Substitutions in a minibinder against a Nitrosomonas receiver domain

A phenylalanine, set beside a tyrosine in a short helical stretch, is the most distinctive residue of the site examined here. The target was a response regulator receiver domain-containing protein from Nitrosomonas, and the binder was a 94-residue miniprotein. All structures and outcomes were computed rather than measured, with each effect on binding judged by a model's rating of the interface.

Target sequence: MTARIAHVDDDSDIREAVEQILRKNGYEVQSYVSMQDFIDSLQNDANRPDLAILDVMVESMDAGLTAYAQIHKRYPQIQTIFLTSLGDMIRPYFEDGSHEWVCIMEKPVEPVSLLATINDRLKRREK

Starting binder: SREVEALDFLIMFAGELPGVRKRLMEHYGMTEEELDKLIKLAFIIFKYGTSPELQKKVENLINELNSGKISKREFINRLLKIFEEEVKRLKALQ

This is the structural model for those sequences.
Amino acid sequence: MTARIAHVDDDSDIREAVEQILRKNGYEVQSYVSMQDFIDSLQNDANRPDLAILDVMVESMDAGLTAYAQIHKRYPQIQTIFLTSLGDMIRPYFEDGSHEWVCIMEKPVEPVSLLATINDRLKRREK
Amino acid sequence: SREVEALDFLIMFAGELPGVRKRLMEHYGMTEEELDKLIKLAFIIFKYGTSPELQKKVENLINELNSGKISKREFINRLLKIFEEEVKRLKALQ
């Protein structure tokens, strides 16, 4: 079964690069320019991903975080990776293993690290 | 600032993640009721976008805390007040 990944980022070069990496590694990927576009896509159950990669700063962090809270409330099974430049400030609050549905990755993200994290998060879903 | 963004991030995740909730409460010495209120106010504020004026107020408050001019208790009390006033402002615009 091919895992489906949503990717939200307003930078077209980043969207294209991430799509190429994910497709080359056997994932189905759908990219979105904004959190609102991603939310709108979920009206069709066929678009529901197994994992979402979210850049919290797409429009603003406020909009991204609010949108995530709304999505998670309705779709708690979607695994989430947040890409952020704030990793050093927030990671200590996440290090005790309390984040079953979400993890934080610091930007810039190395492709090998991203792929390993995606695989790990998808395995958590199966268990 | 990055510090304001980090605080906003942690408040929003405290609503969903018990570990973040616990550590945030421990770090700032806030009660569960205070954190729940911050989360509710933050959700309202973030839905409409944080104004530059609010960002500046919160940034100044964080600087006062980090410089030792105010206690963590005073920081939380003033943060709640700042968020409460911003929600009142946003409701008045409707």

The starting binder could not be placed reliably on the target. Each design was made from the best design so far and compared with it.

The first design combined R2K in the binder's first helix, K47A in its third helix and G49R in the following loop, and was a poorer predicted binder. Neither version had a dependable position on the target, so no contact explained the difference.

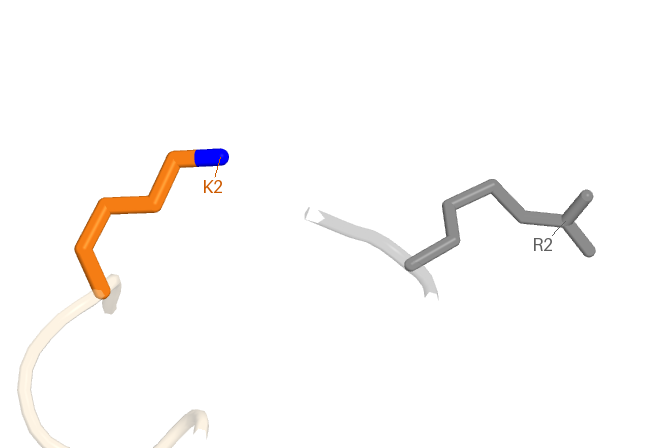
R2K, with the old binder laid onto the new pose and no target residue near enough to draw; close-ups show the old side chain in gray, the new in orange and target residues in blue. Each close-up shows one of several predicted models, with close polar atoms joined by dashes; the description keeps to bonds found in a majority of the models.

E16P, in the first helix, had a negative predicted effect. Proline lacks the backbone NH that helical hydrogen bonding requires and may have disturbed the helix, but the placement remained too uncertain to tell.

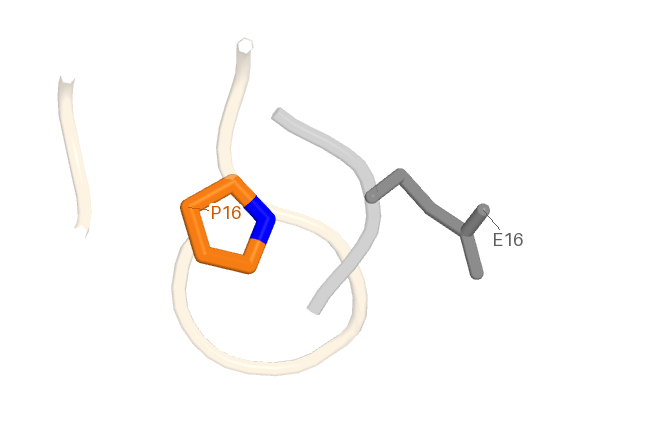
E16P, with the old binder laid onto the new pose and no target residue close enough to draw.

G49R alone was predicted to be harmless, though it brought no gain and no settled binding mode. The earlier loss therefore probably involved R2K, K47A or the combination. The starting binder was retained.

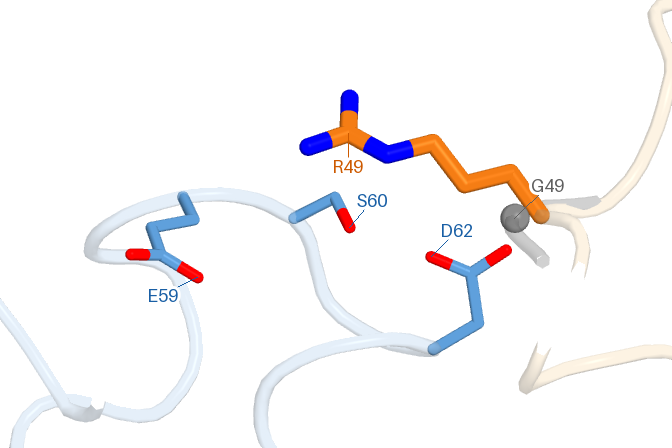
G49R with target residues E59, S60 and D62.

R2K, D8F and M12F, made together in the first helix, gave a large predicted gain. A well-defined complex appeared, in which binder K2 lay against target M89, F8 against M61, and F12 against L65, Y68 and A69. Replacing an acid and a flexible methionine with aromatic rings plausibly suited this hydrophobic surface, although no substitution could be credited individually. All three were carried forward.

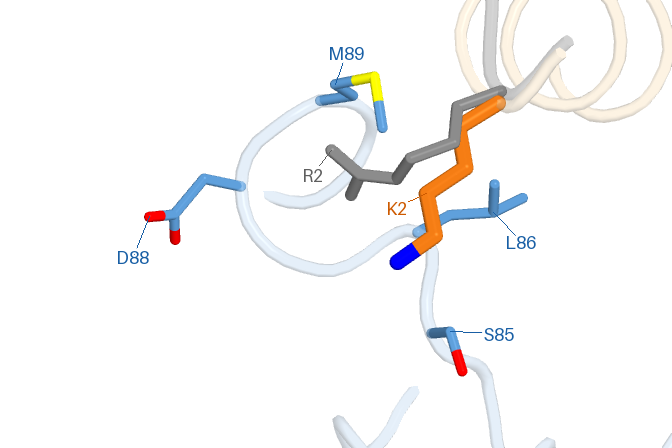
R2K with target residues S85, L86, D88 and M89.

V20I, in the second helix, made a far poorer predicted binder. The valine had rested on target Y93 and F94, and with isoleucine the complex was no longer well defined. The space against these rings may have been too tight for an extra carbon.

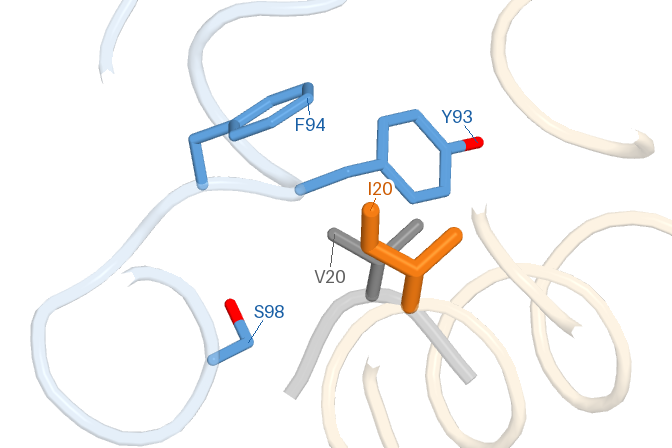
V20I with target residues Y93, F94 and S98.

For F13Y, in the first helix, the predicted effect was strongly negative. The phenylalanine had sat among target Y68, F82 and F94, whereas the tyrosine design could not be placed with any certainty. An added hydroxyl probably found neither room nor a hydrogen-bonding partner in this aromatic cluster.

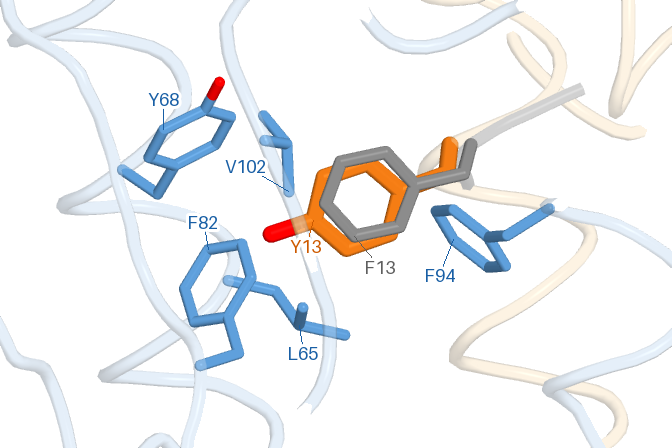
F13Y with target residues L65, Y68, F82, F94 and V102.

L17I, in the loop after the first helix, left the score essentially unchanged. Leucine had reached target F94, H99, W101 and V102, while isoleucine kept only F94 and H99. The contacts with W101 and V102 thus seemed to contribute little, but with nothing gained, leucine stayed.

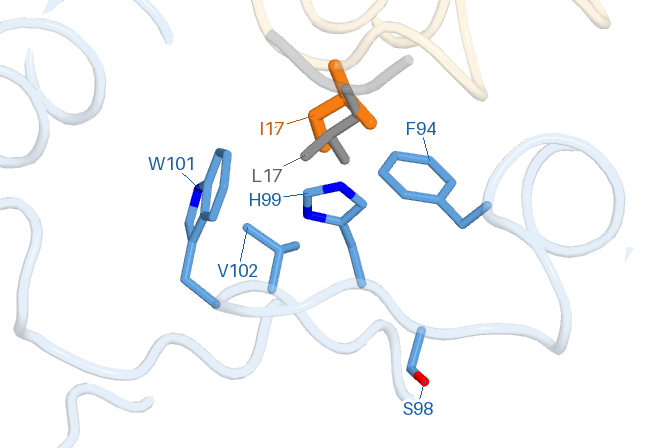
L17I with target residues F94, S98, H99, W101 and V102.

A design with A6I, L10I and F12Y, all in the first helix, was far inferior by the score. Binder A6 had met target L86 and M89, L10 had met I90 and Y93, and F12 had covered L65, Y68 and A69; afterwards no trustworthy placement remained. Extra bulk at position 6, altered branching at 10 or a hydroxyl at 12 could each have spoiled the fit.

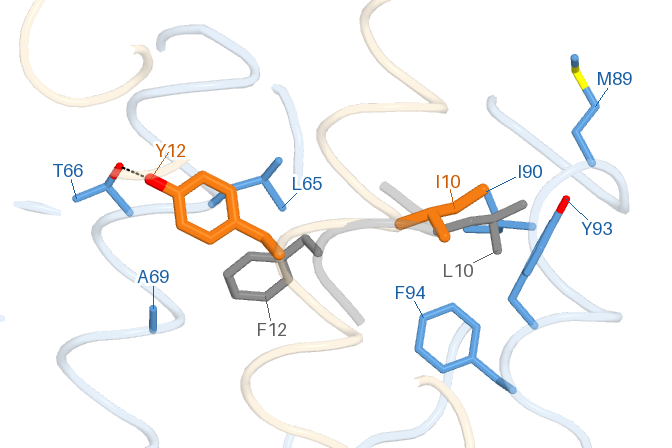
F12Y and L10I with target residues L65, T66, A69, M89, I90, Y93 and F94.

T50K, in the loop after the third helix, was predicted to be helpful. Lysine preserved the backbone hydrogen bond from this position to target D62, and added side-chain contact and a salt bridge with the same aspartate. That charge pairing was the likeliest source of the gain. Elsewhere, binder K2 formed a hydrogen bond to the backbone of target S85, F9 took over from F8 against M61, and E5 came near the like-charged D62. This became the best design so far.

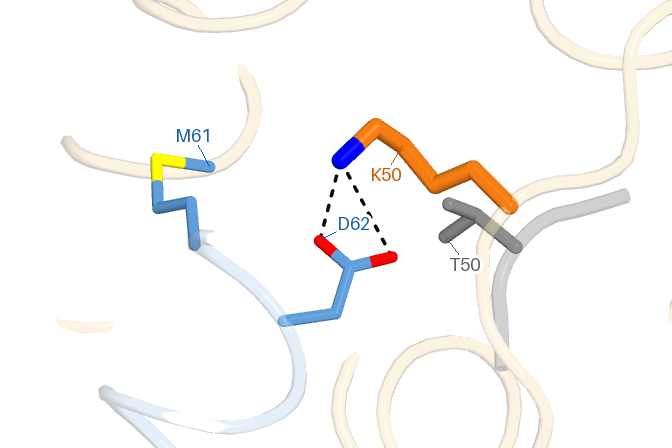
T50K with target residues M61 and D62.

E5D, in the first helix, was neutral in its predicted effect and was not kept. The shorter acid still touched target M61 but no longer approached D62, and binder R23 gained contact with target E95. Since removing the close like charge brought no benefit, that repulsion was probably mild.

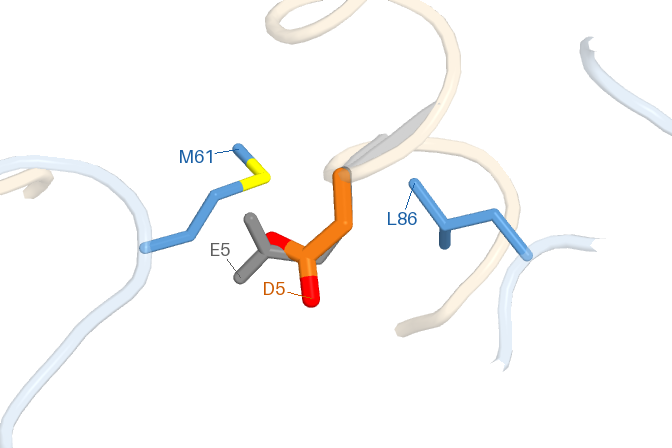
E5D with target residues M61 and L86.

F46M, in the third helix, produced a better predicted binder and was carried forward. Phenylalanine had contacted target D62 and L65, and methionine retained only D62, but binder F43 now settled onto target T66 and A69. The slimmer, more flexible side chain may have allowed the third helix to seat more closely.

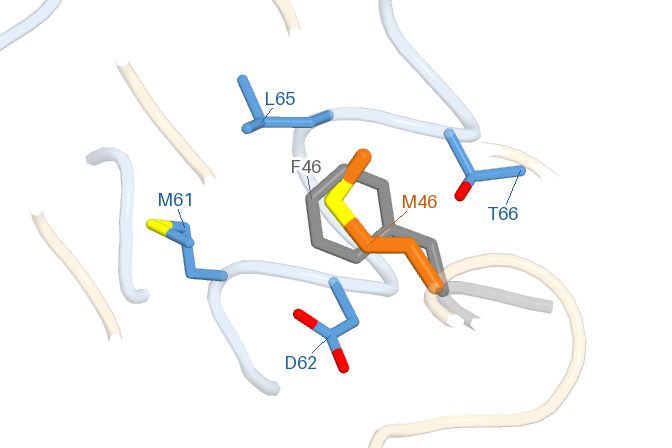
F46M with target residues M61, D62, L65 and T66.

F13T brought a large predicted loss. In the best design so far, this ring contacted target L65, F82, F94 and V102, whereas threonine only grazed L65 and F94. Binder F9 also lost target T84 and I104, and E3 lost M89. A small polar residue presumably left the pocket unfilled and loosened the neighbouring parts of the helix.

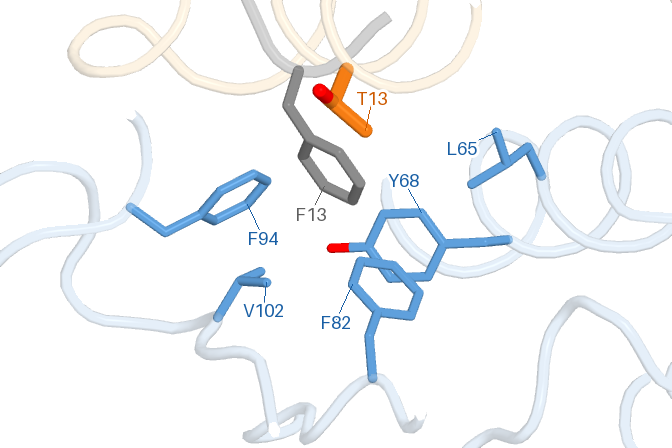
F13T with target residues L65, Y68, F82, F94 and V102.

The combination of F9Y in the first helix with F43A and K47D in the third was predicted to be harmful. Binder F9 had been surrounded by target V56, M61, L65, T84, L86, I90, F94 and I104, and tyrosine kept these except V56 and T84. Alanine gave up the contacts of F43 with T66 and A69, while position 47 merely brushed T66 as either residue. The loss could not be assigned to a single substitution.

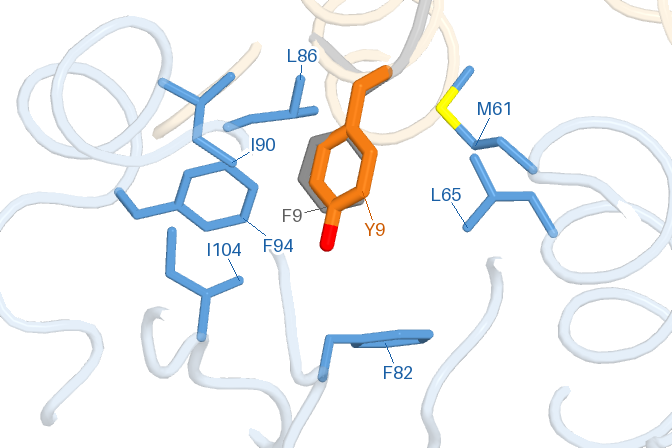
F9Y with target residues M61, L65, F82, L86, I90, F94 and I104.

F9Y on its own was much inferior by the score. The binder shifted, leaving the tyrosine against target M61 alone, and binder F13 lost V102. The largely nonpolar pocket seemed to accommodate a hydroxyl poorly, whether the ring stayed in it, as before, or moved out. The contacts did not reveal why the accompanying substitutions had softened the loss.

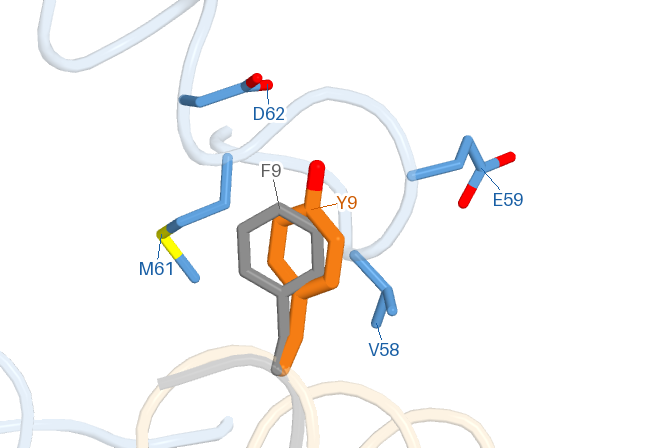
F9Y, with the old binder laid onto the new pose, beside target residues V58, E59, M61 and D62.

The predicted effect of F13M was negative. Methionine held on to target F82 and F94 but lost L65 and V102, while binder F9 lost T84 and F43 lost A69. It cost less than threonine or tyrosine had, which suggested that a nonpolar chain could partly stand in for phenylalanine, although the plain ring fitted best.

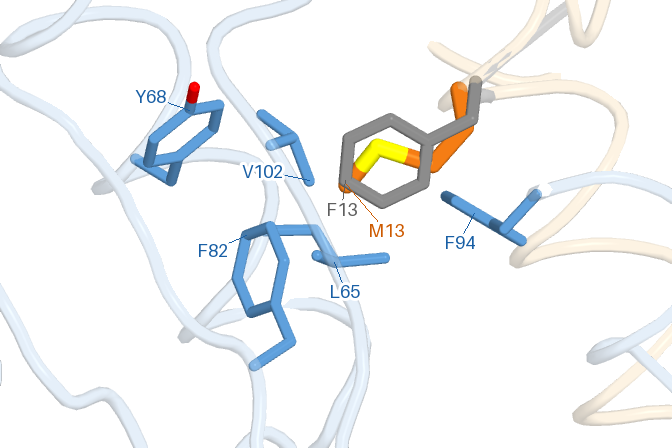
F13M with target residues L65, Y68, F82, F94 and V102.

With F12I, the design was a much poorer predicted binder. The ring had spanned target L65, Y68 and A69, but isoleucine made only faint contact with L65, and the E3 contact with target M89 and the F9 contact with T84 disappeared. Hydrophobicity alone appeared insufficient at a position that called for the reach and flat face of phenylalanine.

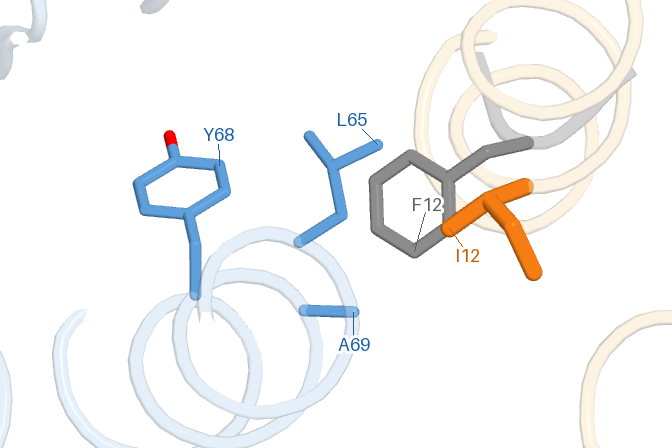
F12I with target residues L65, Y68 and A69.

E5L resulted in a predicted loss. Leucine maintained contact with target M61 and removed the like charge near D62, yet binder K50 lost its backbone hydrogen bond to D62 and E3 lost M89. Given that aspartate had been tolerated, this position may have preferred a polar or acidic residue, perhaps through an indirect effect on the neighbouring loop.

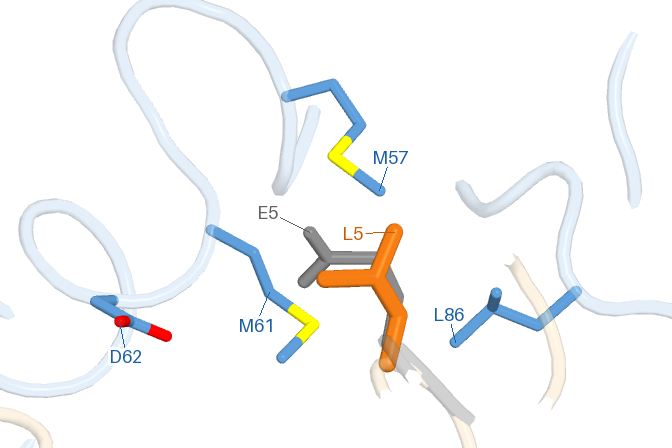
E5L with target residues M57, M61, D62 and L86.

M46H was predicted to be strongly harmful. Histidine kept the methionine's contact with target D62 and added a hydrogen bond to it, and binder F12 and E16 gained contacts with D62 and A69, respectively. However, the start of the first helix lost its hold, with K2 no longer bonded to target S85, E3 leaving M89 and E5 leaving M61. The new polar interaction apparently came at the expense of the wider fit.

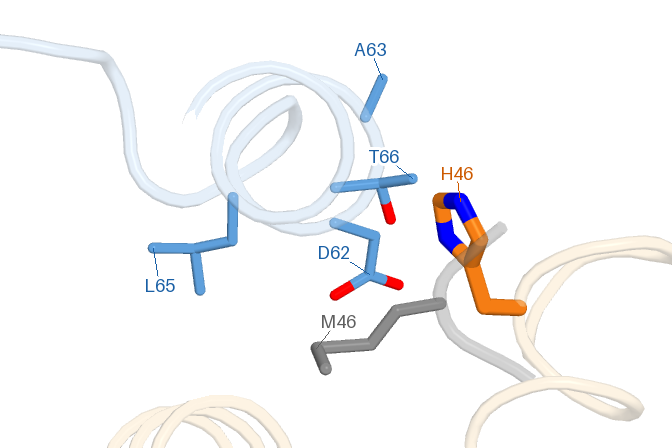
M46H with target residues D62, A63, L65 and T66.

The best design overall carried R2K, D8F, M12F, F46M and T50K. It was a far better predicted binder than the starting sequence, and its interface was modelled with confidence.

Final binder: SKEVEALFFLIFFAGELPGVRKRLMEHYGMTEEELDKLIKLAFIIMKYGKSPELQKKVENLINELNSGKISKREFINRLLKIFEEEVKRLKALQ

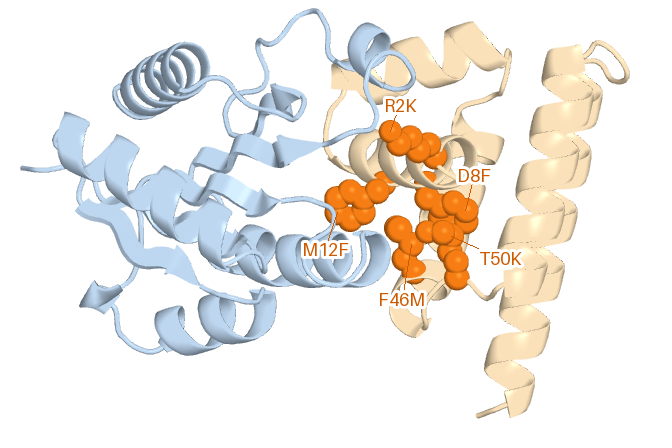
The whole final complex, with the target pale blue, the binder pale orange and the side chains that differ from the start shown as orange spheres.

For this target, the predictions favored a helix presenting phenylalanines at binder positions 9, 12 and 13. F9 filled the pocket bounded by target residues including M61, L65, L86, I90 and F94; F13 reached F82, F94 and V102; and F12 covered L65, Y68 and A69. Valine was preferred to isoleucine at position 20, against Y93 and F94, while either leucine or isoleucine served at 17. Binder A6, L10 and F43 extended the hydrophobic contact, and R23 formed a salt bridge with target D96, but none was tested alone. Around target D62, the predictions favored lysine at position 50 and a flexible methionine at 46, with either acid acceptable at 5.

They disfavored hydroxyls on the rings at 9 and 13, smaller side chains at 12 and 13, leucine at 5 and histidine at 46. In the modelled complexes, a new hydrogen bond or the removal of a like charge was worth little unless the close fit of the first helix was preserved.